# Fitting a nanobody to a helix on TusB/DsrH

A helix that mixes greasy and polar side chains sets a binder two tasks at once: cover the leucines and aromatic rings, and find hydrogen-bond partners for the polar groups that lose their water along the way. That is the problem at this site on the Acinetobacter sulfur relay protein TusB/DsrH.

Target sequence: MSNSTLFLIQGDYSKAASLLTQLQQMATPQDQIVLMAESILLYAEPALESYTLYILKADTDVLPEVKSLPLNIIDYSEFSNLLLQHTRCISLK

Starting nanobody: QLQLVESGGGLVQAGGSMRLSCAASRNADFEVTGWHRQAPGKQRELVAKIDSGGTYYADSVKGRFTISRDNTKNTVYLQMNSLKVEDTAVYYCAAVSSEDFSRYWGQGTQVTVSS

Modelled complex:
């Protein structure tokens, strides 16, 4: 059991600046991030460099080149493990 | 507010069986529901989970424990067979909502396996 927050970034890409600002105000270095759906486009944002990032395998169809990058690509079972491992989850939309 | 309520714990002899229940106080969609346990002086550990992709079991319980779901009763079960003294722990139900990813814990139920 991790005593950290799992952040789920679920917003439209058009909201990227707002979502990243919220994340930086709320997150600590130990917190982990899942980029979901359209938000995987944020994978290279400088604001995210200090965090552990996860991307769902099912979402990689949006941006196939992420599969060849040194990123944490996870299947649904690994995602459900992350959900159960953290003391809280916060969705940013 | 949604609550998870565990039941079914107690004292059992090694080799015996016990069934734990985890009932949700209202109908809710969960991304995942699972059972954790915490033995005295140990960290809480995931024992079993059920999600849309299927079930998972820790190596220490594979073949002995079975997780199942009854959606008509909003209840998840943990069937524990061939119990060992090492299975002695407080067992916690946990779930994560599909809607807002809120995390819920039950208050725990003691399972004590005597030799």
């Amino acid at each position: 059991m991790s005593n950290s927050t799992l952040f789920l970034i679920q917003g439209d890409y058009s909201k990227a600046a707002s979502l990243l600002t919220q994340l930086q105000q709320m997150a600590t270095p130990q917190d982990q991030i899942v980029l979901m759906a359209e938000s995987i486009l944020l994978y290279a944002e400088p604001a995210l460099e200090s965090y552990t990032l996860y991307i769902l395998k099912a979402d990689t169809d949006v941006l196939p080149e992420v599969k060849s990058l040194p990123l944490n690509i996870i299947d649904y079972s690994e995602f459900s493990n992350l959900l159960l491992q953290h003391t809280r989850c916060i969705s940013l939309k | 507010q949604l609550q998870l309520v565990e039941s079914g714990g107690g004292l059992v002899q090694a080799g015996g069986s016990m069934r734990l229940s985890c009932a949700a106080s209202r109908n809710a969609d969960f991304e995942v529901t699972g059972w954790h346990r915490q033995a005295p002086g140990k960290q809480r550990e995931l024992v079993a989970k059920i999600d849309s992709g299927g079930t998972y079991y820790a190596d220490s319980v594979k073949g002995r424990f079975t997780i199942s779901r009854d959606n008509t009763k909003n209840t998840v079960y943990l069937q524990m067979n061939s119990l060992k003294v090492e299975d002695t722990a407080v067992y916690y139900c946990a779930a994560v909502s599909s809607e807002d990813f809120s995390r819920y814990w039950g208050q725990g139920t003691q399972v004590t396996v005597s030799s």

All structures and binding effects described here are computed, and none comes from a laboratory measurement.

At the start, the binder's Val32, His36, Val96 and Phe101 cover the target's Phe79, Leu83 and Leu84, while binder residues Glu31, Lys49, Asp51 and Arg103 supply hydrogen bonds. Each variant is built on, and compared with, the best design so far, called the baseline.

Variant 1. Binder Gly53, a CDR2 residue with no stable target contact, goes to Lys. The mutation is predicted to be helpful and joins the baseline. The lysine forms a salt bridge with target Asp75, which may explain the gain, although the binder also shifts and its Glu31 loses hydrogen bonds to target Tyr76.

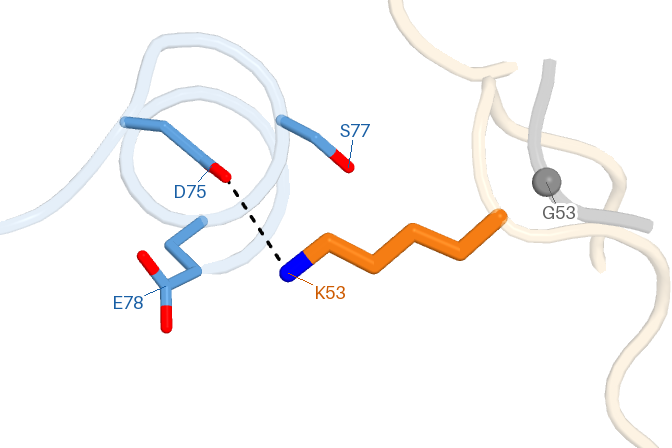
Gly53 to Lys, with the old residue in gray, the new one in orange, and target Asp75, Ser77 and Glu78 in blue. Throughout, dashed lines are the polar contacts of just the one model drawn; the discussion ignores those that don't recur across predictions.

Variant 2. Arg103 to Leu replaces a CDR3 side chain that hydrogen-bonds to the target backbone at Leu83, His86 and Thr87. This is predicted to be very harmful. No reliable binding pose emerges, plausibly because a leucine side chain cannot donate hydrogen bonds to the carbonyls around the helix's end.

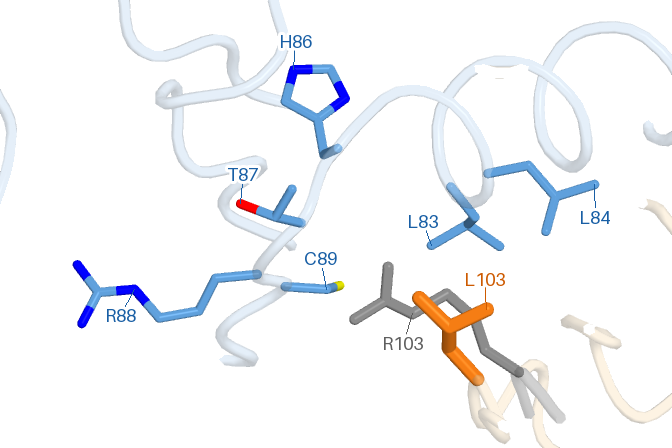
Arg103 to Leu beside target Leu83, His86 and Thr87.

Variant 3. Two binder mutations come together: Tyr56 to Trp, at a position without lasting contacts, and Arg103 to Lys, at that same backbone-binding position. The pair is predicted to be helpful, and both are kept. Trp56 makes no steady contact either, Lys103 bonds to the backbone of target Leu83 and His86, and binder Leu46 now meets target Leu84. Lysine preserves a charged donor, but neither mutation can be credited alone.

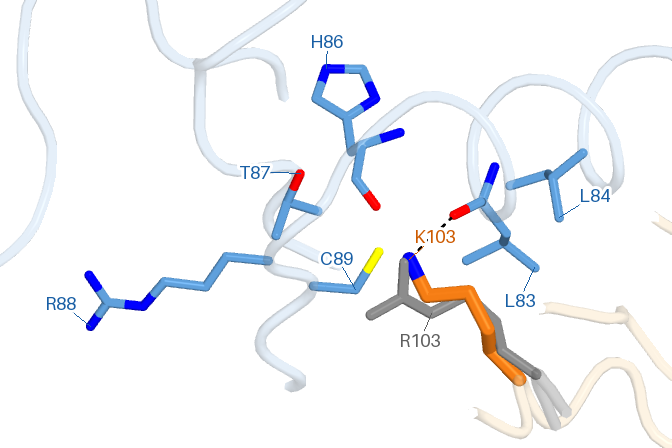
Arg103 to Lys beside target Leu83, His86 and Thr87.

Variant 4. Val32 to Tyr enlarges a CDR1 residue resting against target Ser80 and Leu84. It is predicted to be harmful. Tyrosine touches the same two residues, but the pose moves and binder His36 loses its hydrogen bond to the backbone of target Leu84. The ring may be too bulky here.

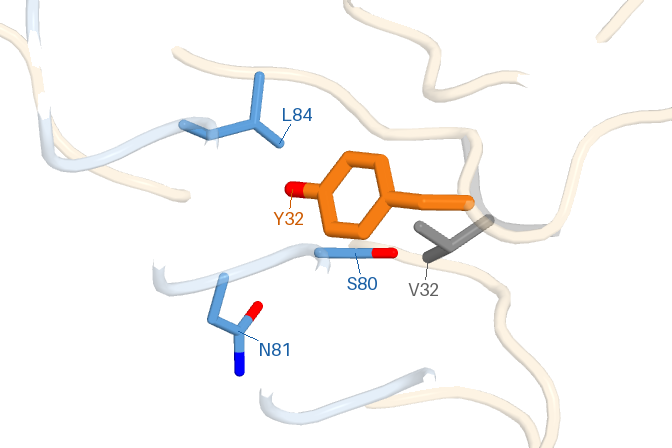
Val32 to Tyr with target Ser80, Asn81 and Leu84.

Variant 5. Binder Lys103, bonded to the backbone of target Leu83 and His86, goes to Leu. The swap is predicted to be harmful. This time leucine finds a place against target Leu84, but that greasy contact apparently cannot repay the lost hydrogen bonds.

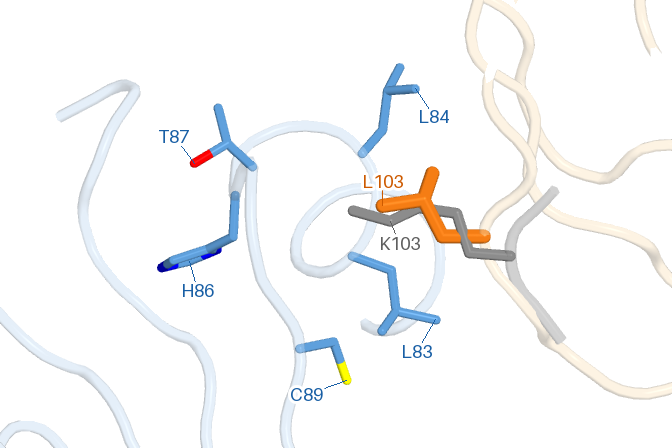
Lys103 to Leu with target Leu83, Leu84 and His86.

Variant 6. Val32 to Thr trades a methyl for a hydroxyl where the binder meets target Ser80 and Leu84. The predicted effect is harmful. Threonine gains hydrogen bonds to target Ser80 and Asn81 and still touches Leu84, so perhaps stripping water from the hydroxyl costs more than those bonds return.

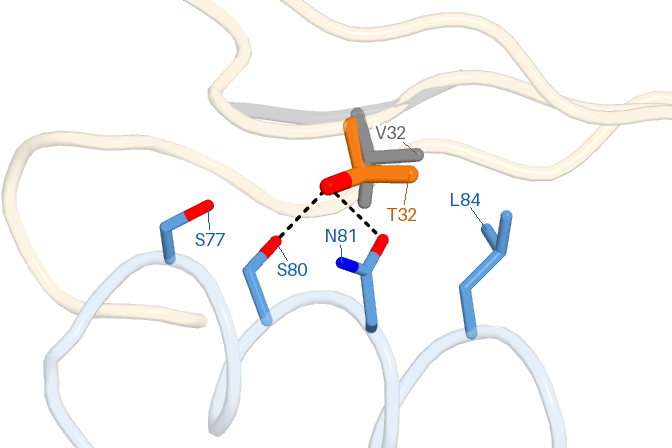
Val32 to Thr near target Ser80, Asn81 and Leu84.

Variant 7. In CDR3, Phe101 lies against target Tyr76 and Phe79. Changing Phe101 to Ile is predicted to be harmful. Isoleucine keeps both partners, and the backbones of binder Ser97 and Ser98 even gain bonds to target Tyr76. A flat ring probably suits these aromatic neighbors better than a branched chain.

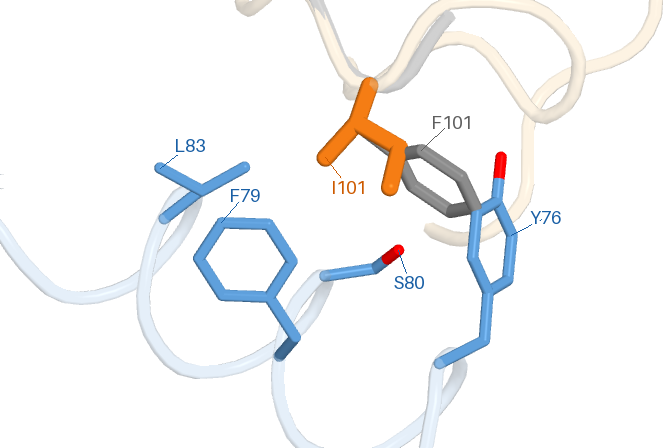
Phe101 to Ile beside target Tyr76 and Phe79.

Variant 8. Lys103 to Phe puts a ring where the binder bonds to the backbone of target Leu83 and His86. The change is predicted to be harmful. In a shifted pose, the ring contacts target Leu83, Thr87, Arg88 and Cys89. As with leucine, packing seems a poor substitute for a hydrogen-bond donor.

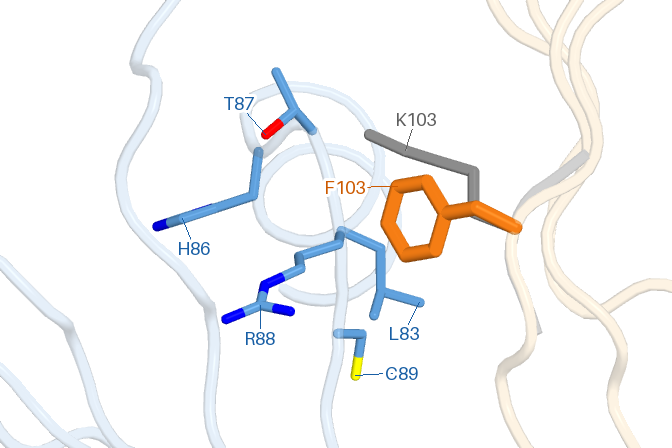
Lys103 to Phe among target Leu83, Thr87, Arg88 and Cys89.

Variant 9. Gly34 to Ile and Phe101 to Ser alter a binder residue that grazes target Leu84 and another that leans on target Tyr76 and Phe79. Together they are predicted to be severely harmful. The complex cannot be placed with confidence. Crowding at position 34, loss of the ring at 101, or both could be responsible.

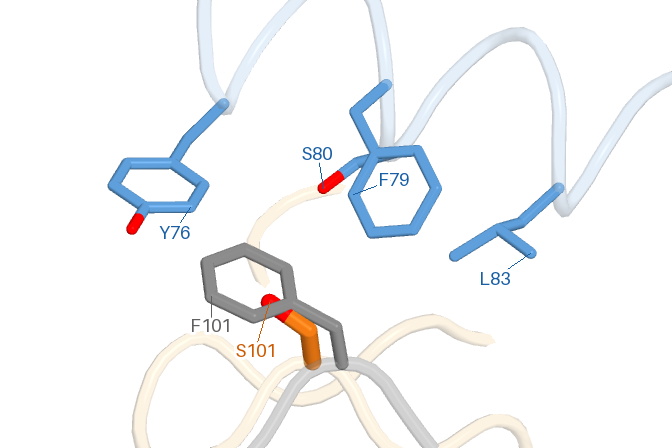
Phe101 to Ser with target Tyr76, Phe79 and Leu83.

Variant 10. Thr33 to Ser removes a methyl from a CDR1 residue that only brushes target Leu84. Predicted to be helpful, it enters the baseline. Serine makes just as little contact, but the pose shifts and binder Glu31 regains its backbone and side-chain hydrogen bonds to target Tyr76. The benefit is probably indirect, arising from how the loop sits.

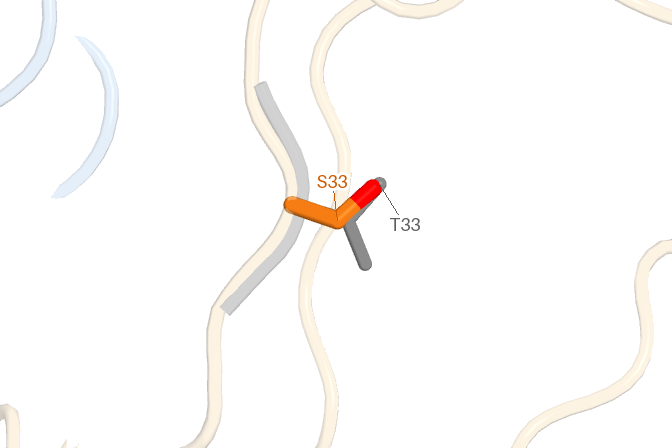
Thr33 to Ser, with no target residue close enough to draw.

Variant 11. Ser52 to Asp adds a negative charge at a CDR2 position in marginal contact with target Tyr76. This is predicted to be strongly harmful. Aspartate finds no stable partner, the binder moves, and its Glu31 lets go of target Tyr76. That loss may account for the damage.

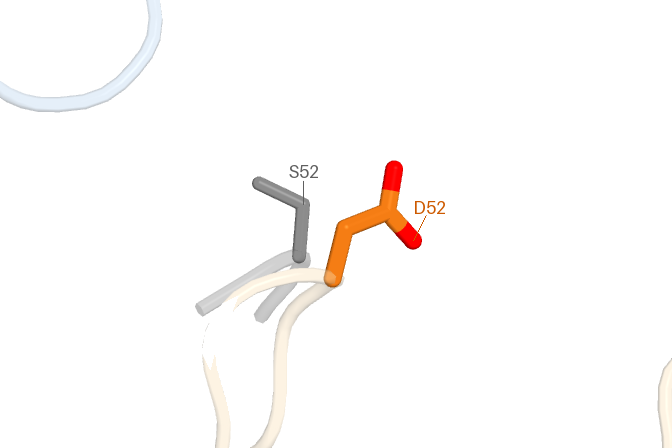
Ser52 to Asp, with no target residue in drawing range.

Variant 12. The binder takes Glu31 to Met and Val96 to Ile. Both old residues touch target Leu83, and the glutamate also bonds to target Tyr76. The combination is predicted to be very harmful. Methionine keeps the backbone hydrogen bond and packs more widely but loses the side-chain bond, while isoleucine stays on Leu83. The missing bond or the extra bulk at 96 could be at fault.

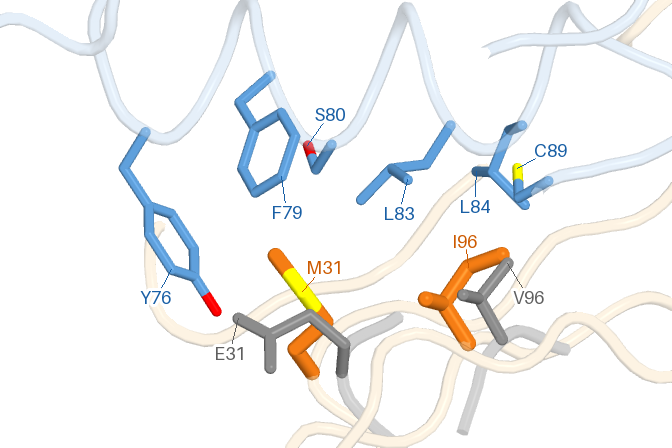
Glu31 to Met and Val96 to Ile with target Tyr76, Phe79, Ser80 and Leu83.

Variant 13. Glu31 to Gly removes the binder side chain that reaches target Tyr76 and Leu83. The mutation is predicted to be highly harmful. Glycine holds no steady contact, and as the pose shifts, binder Val32 parts from target Leu83 and binder His36 loses its packing against target Leu84. The glutamate appears to help position its neighbors.

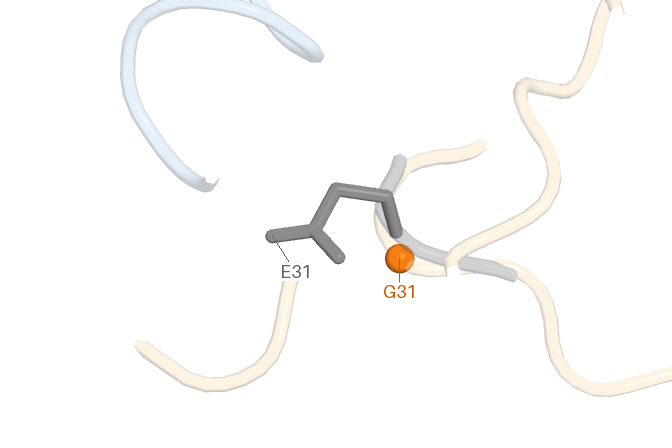
Glu31 to Gly, with no target residue near enough to show.

Variant 14. Asp100 to Glu lengthens a CDR3 residue that scarcely reaches target Ser91. The predicted effect is very harmful. The new side chain has no stable partner, and binder Glu31 loses target Tyr76 in an altered pose. The contacts do not explain why so small a change moves the binder.

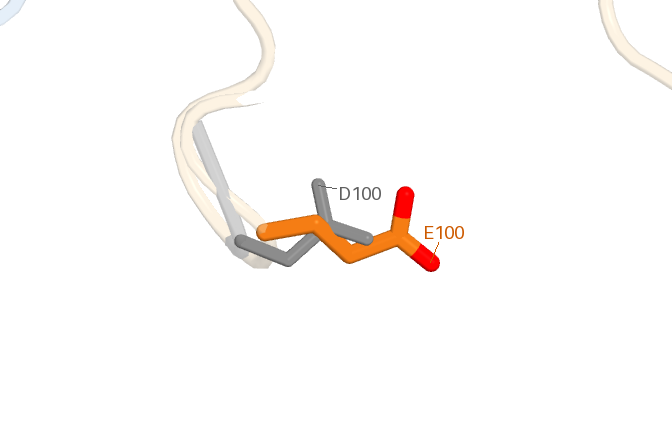
Asp100 to Glu, with no target residue close enough to appear.

Variant 15. Lys49 to Arg is paired with Ser102 to Phe. Binder Lys49 hydrogen-bonds to target Ser80, Asn81 and the backbone of Ser77, whereas binder Ser102 has no regular partner. The pair is predicted to be strongly harmful. Arginine rests on target Asn81 and Leu84 without those bonds, Phe102 finds no partner, and binder Glu31 slips off target Tyr76. Losing the lysine's network is a likely cause, though it is not tested alone.

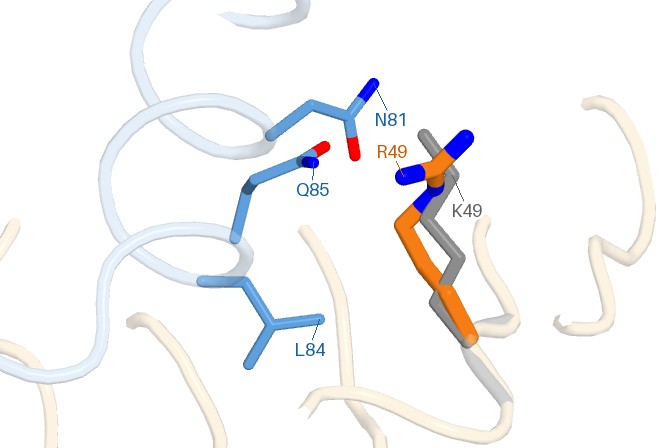
Lys49 to Arg beside target Asn81, Leu84 and Gln85.

Variant 16. Binder Val96 sits against target Leu83. Changing Val96 to Tyr is predicted to be severely harmful. No dependable pose results, suggesting that this spot lacks room for a ring.

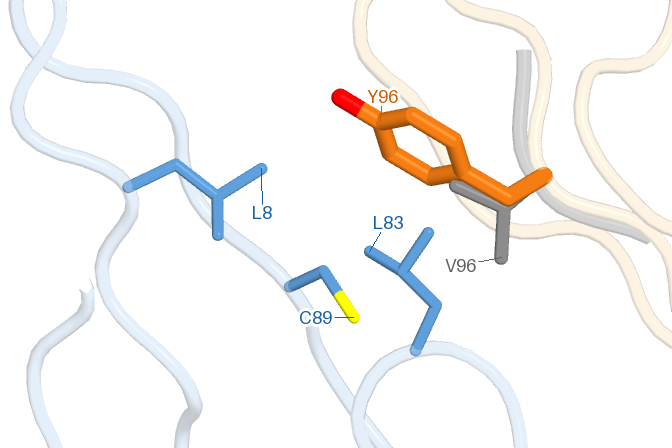
Val96 to Tyr with target Leu8, Leu83 and Cys89.

Variant 17. Ser97 to Gly alters a CDR3 residue with no persistent target contact. It is predicted to be harmful. Glycine has none either, so the contacts offer no explanation, though a more flexible loop is one possibility.

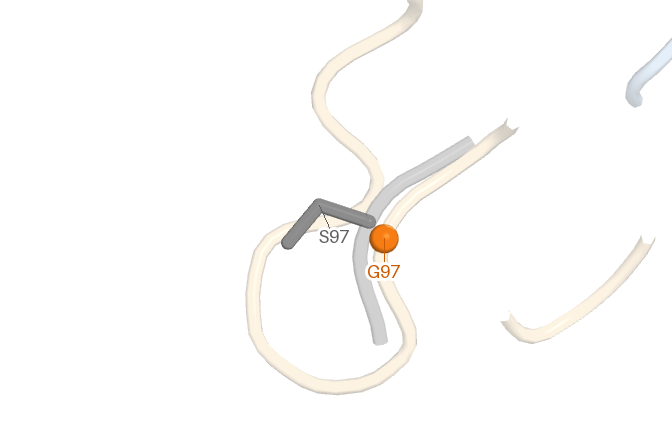
Ser97 to Gly, with no target residue near enough to draw.

The best design overall is variant 10, which carries Thr33 to Ser, Gly53 to Lys, Tyr56 to Trp and Arg103 to Lys. It is predicted to be far better than the starting nanobody, and its interface is modelled with confidence.

Final sequence: QLQLVESGGGLVQAGGSMRLSCAASRNADFEVSGWHRQAPGKQRELVAKIDSKGTWYADSVKGRFTISRDNTKNTVYLQMNSLKVEDTAVYYCAAVSSEDFSKYWGQGTQVTVSS

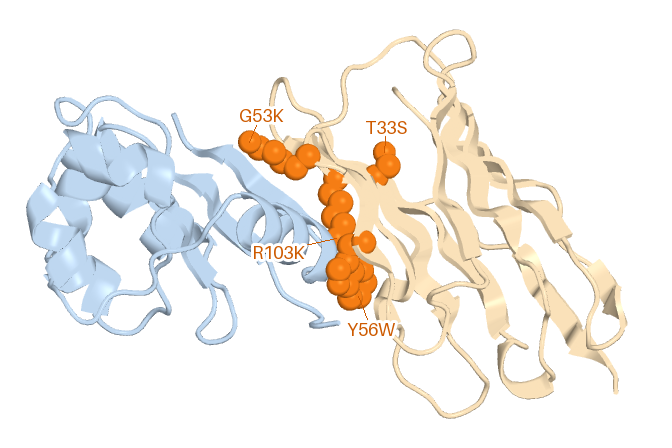
The final complex, with the target in pale blue, the binder in pale orange and the mutated side chains as orange spheres.

For this target, the predictions favor compact, nonpolar cover for Leu83 and Leu84, supplied by binder Val32 and Val96 with help from framework His36 and Leu46. They favor an aromatic ring at binder position 101, which ends up against target Leu8, Gln10, Met36, Phe79 and Leu83.

Around that core, they favor well-placed polar groups on the binder: Glu31 for target Tyr76, Lys49 and Asp51 for the patch around target Ser80, and a positively charged donor at 103 for the backbone at the helix's end. Lysine is also favored at binder position 53, although in the final model it rests on target Tyr76 and no longer pairs with Asp75.

The predictions argue against rings at binder positions 32 and 96, threonine at 32, nonpolar residues at 103, and removal of the side chain at 31. They also call for care at binder positions 52, 97 and 100, where small changes are unfavorable despite little or no direct contact with the target.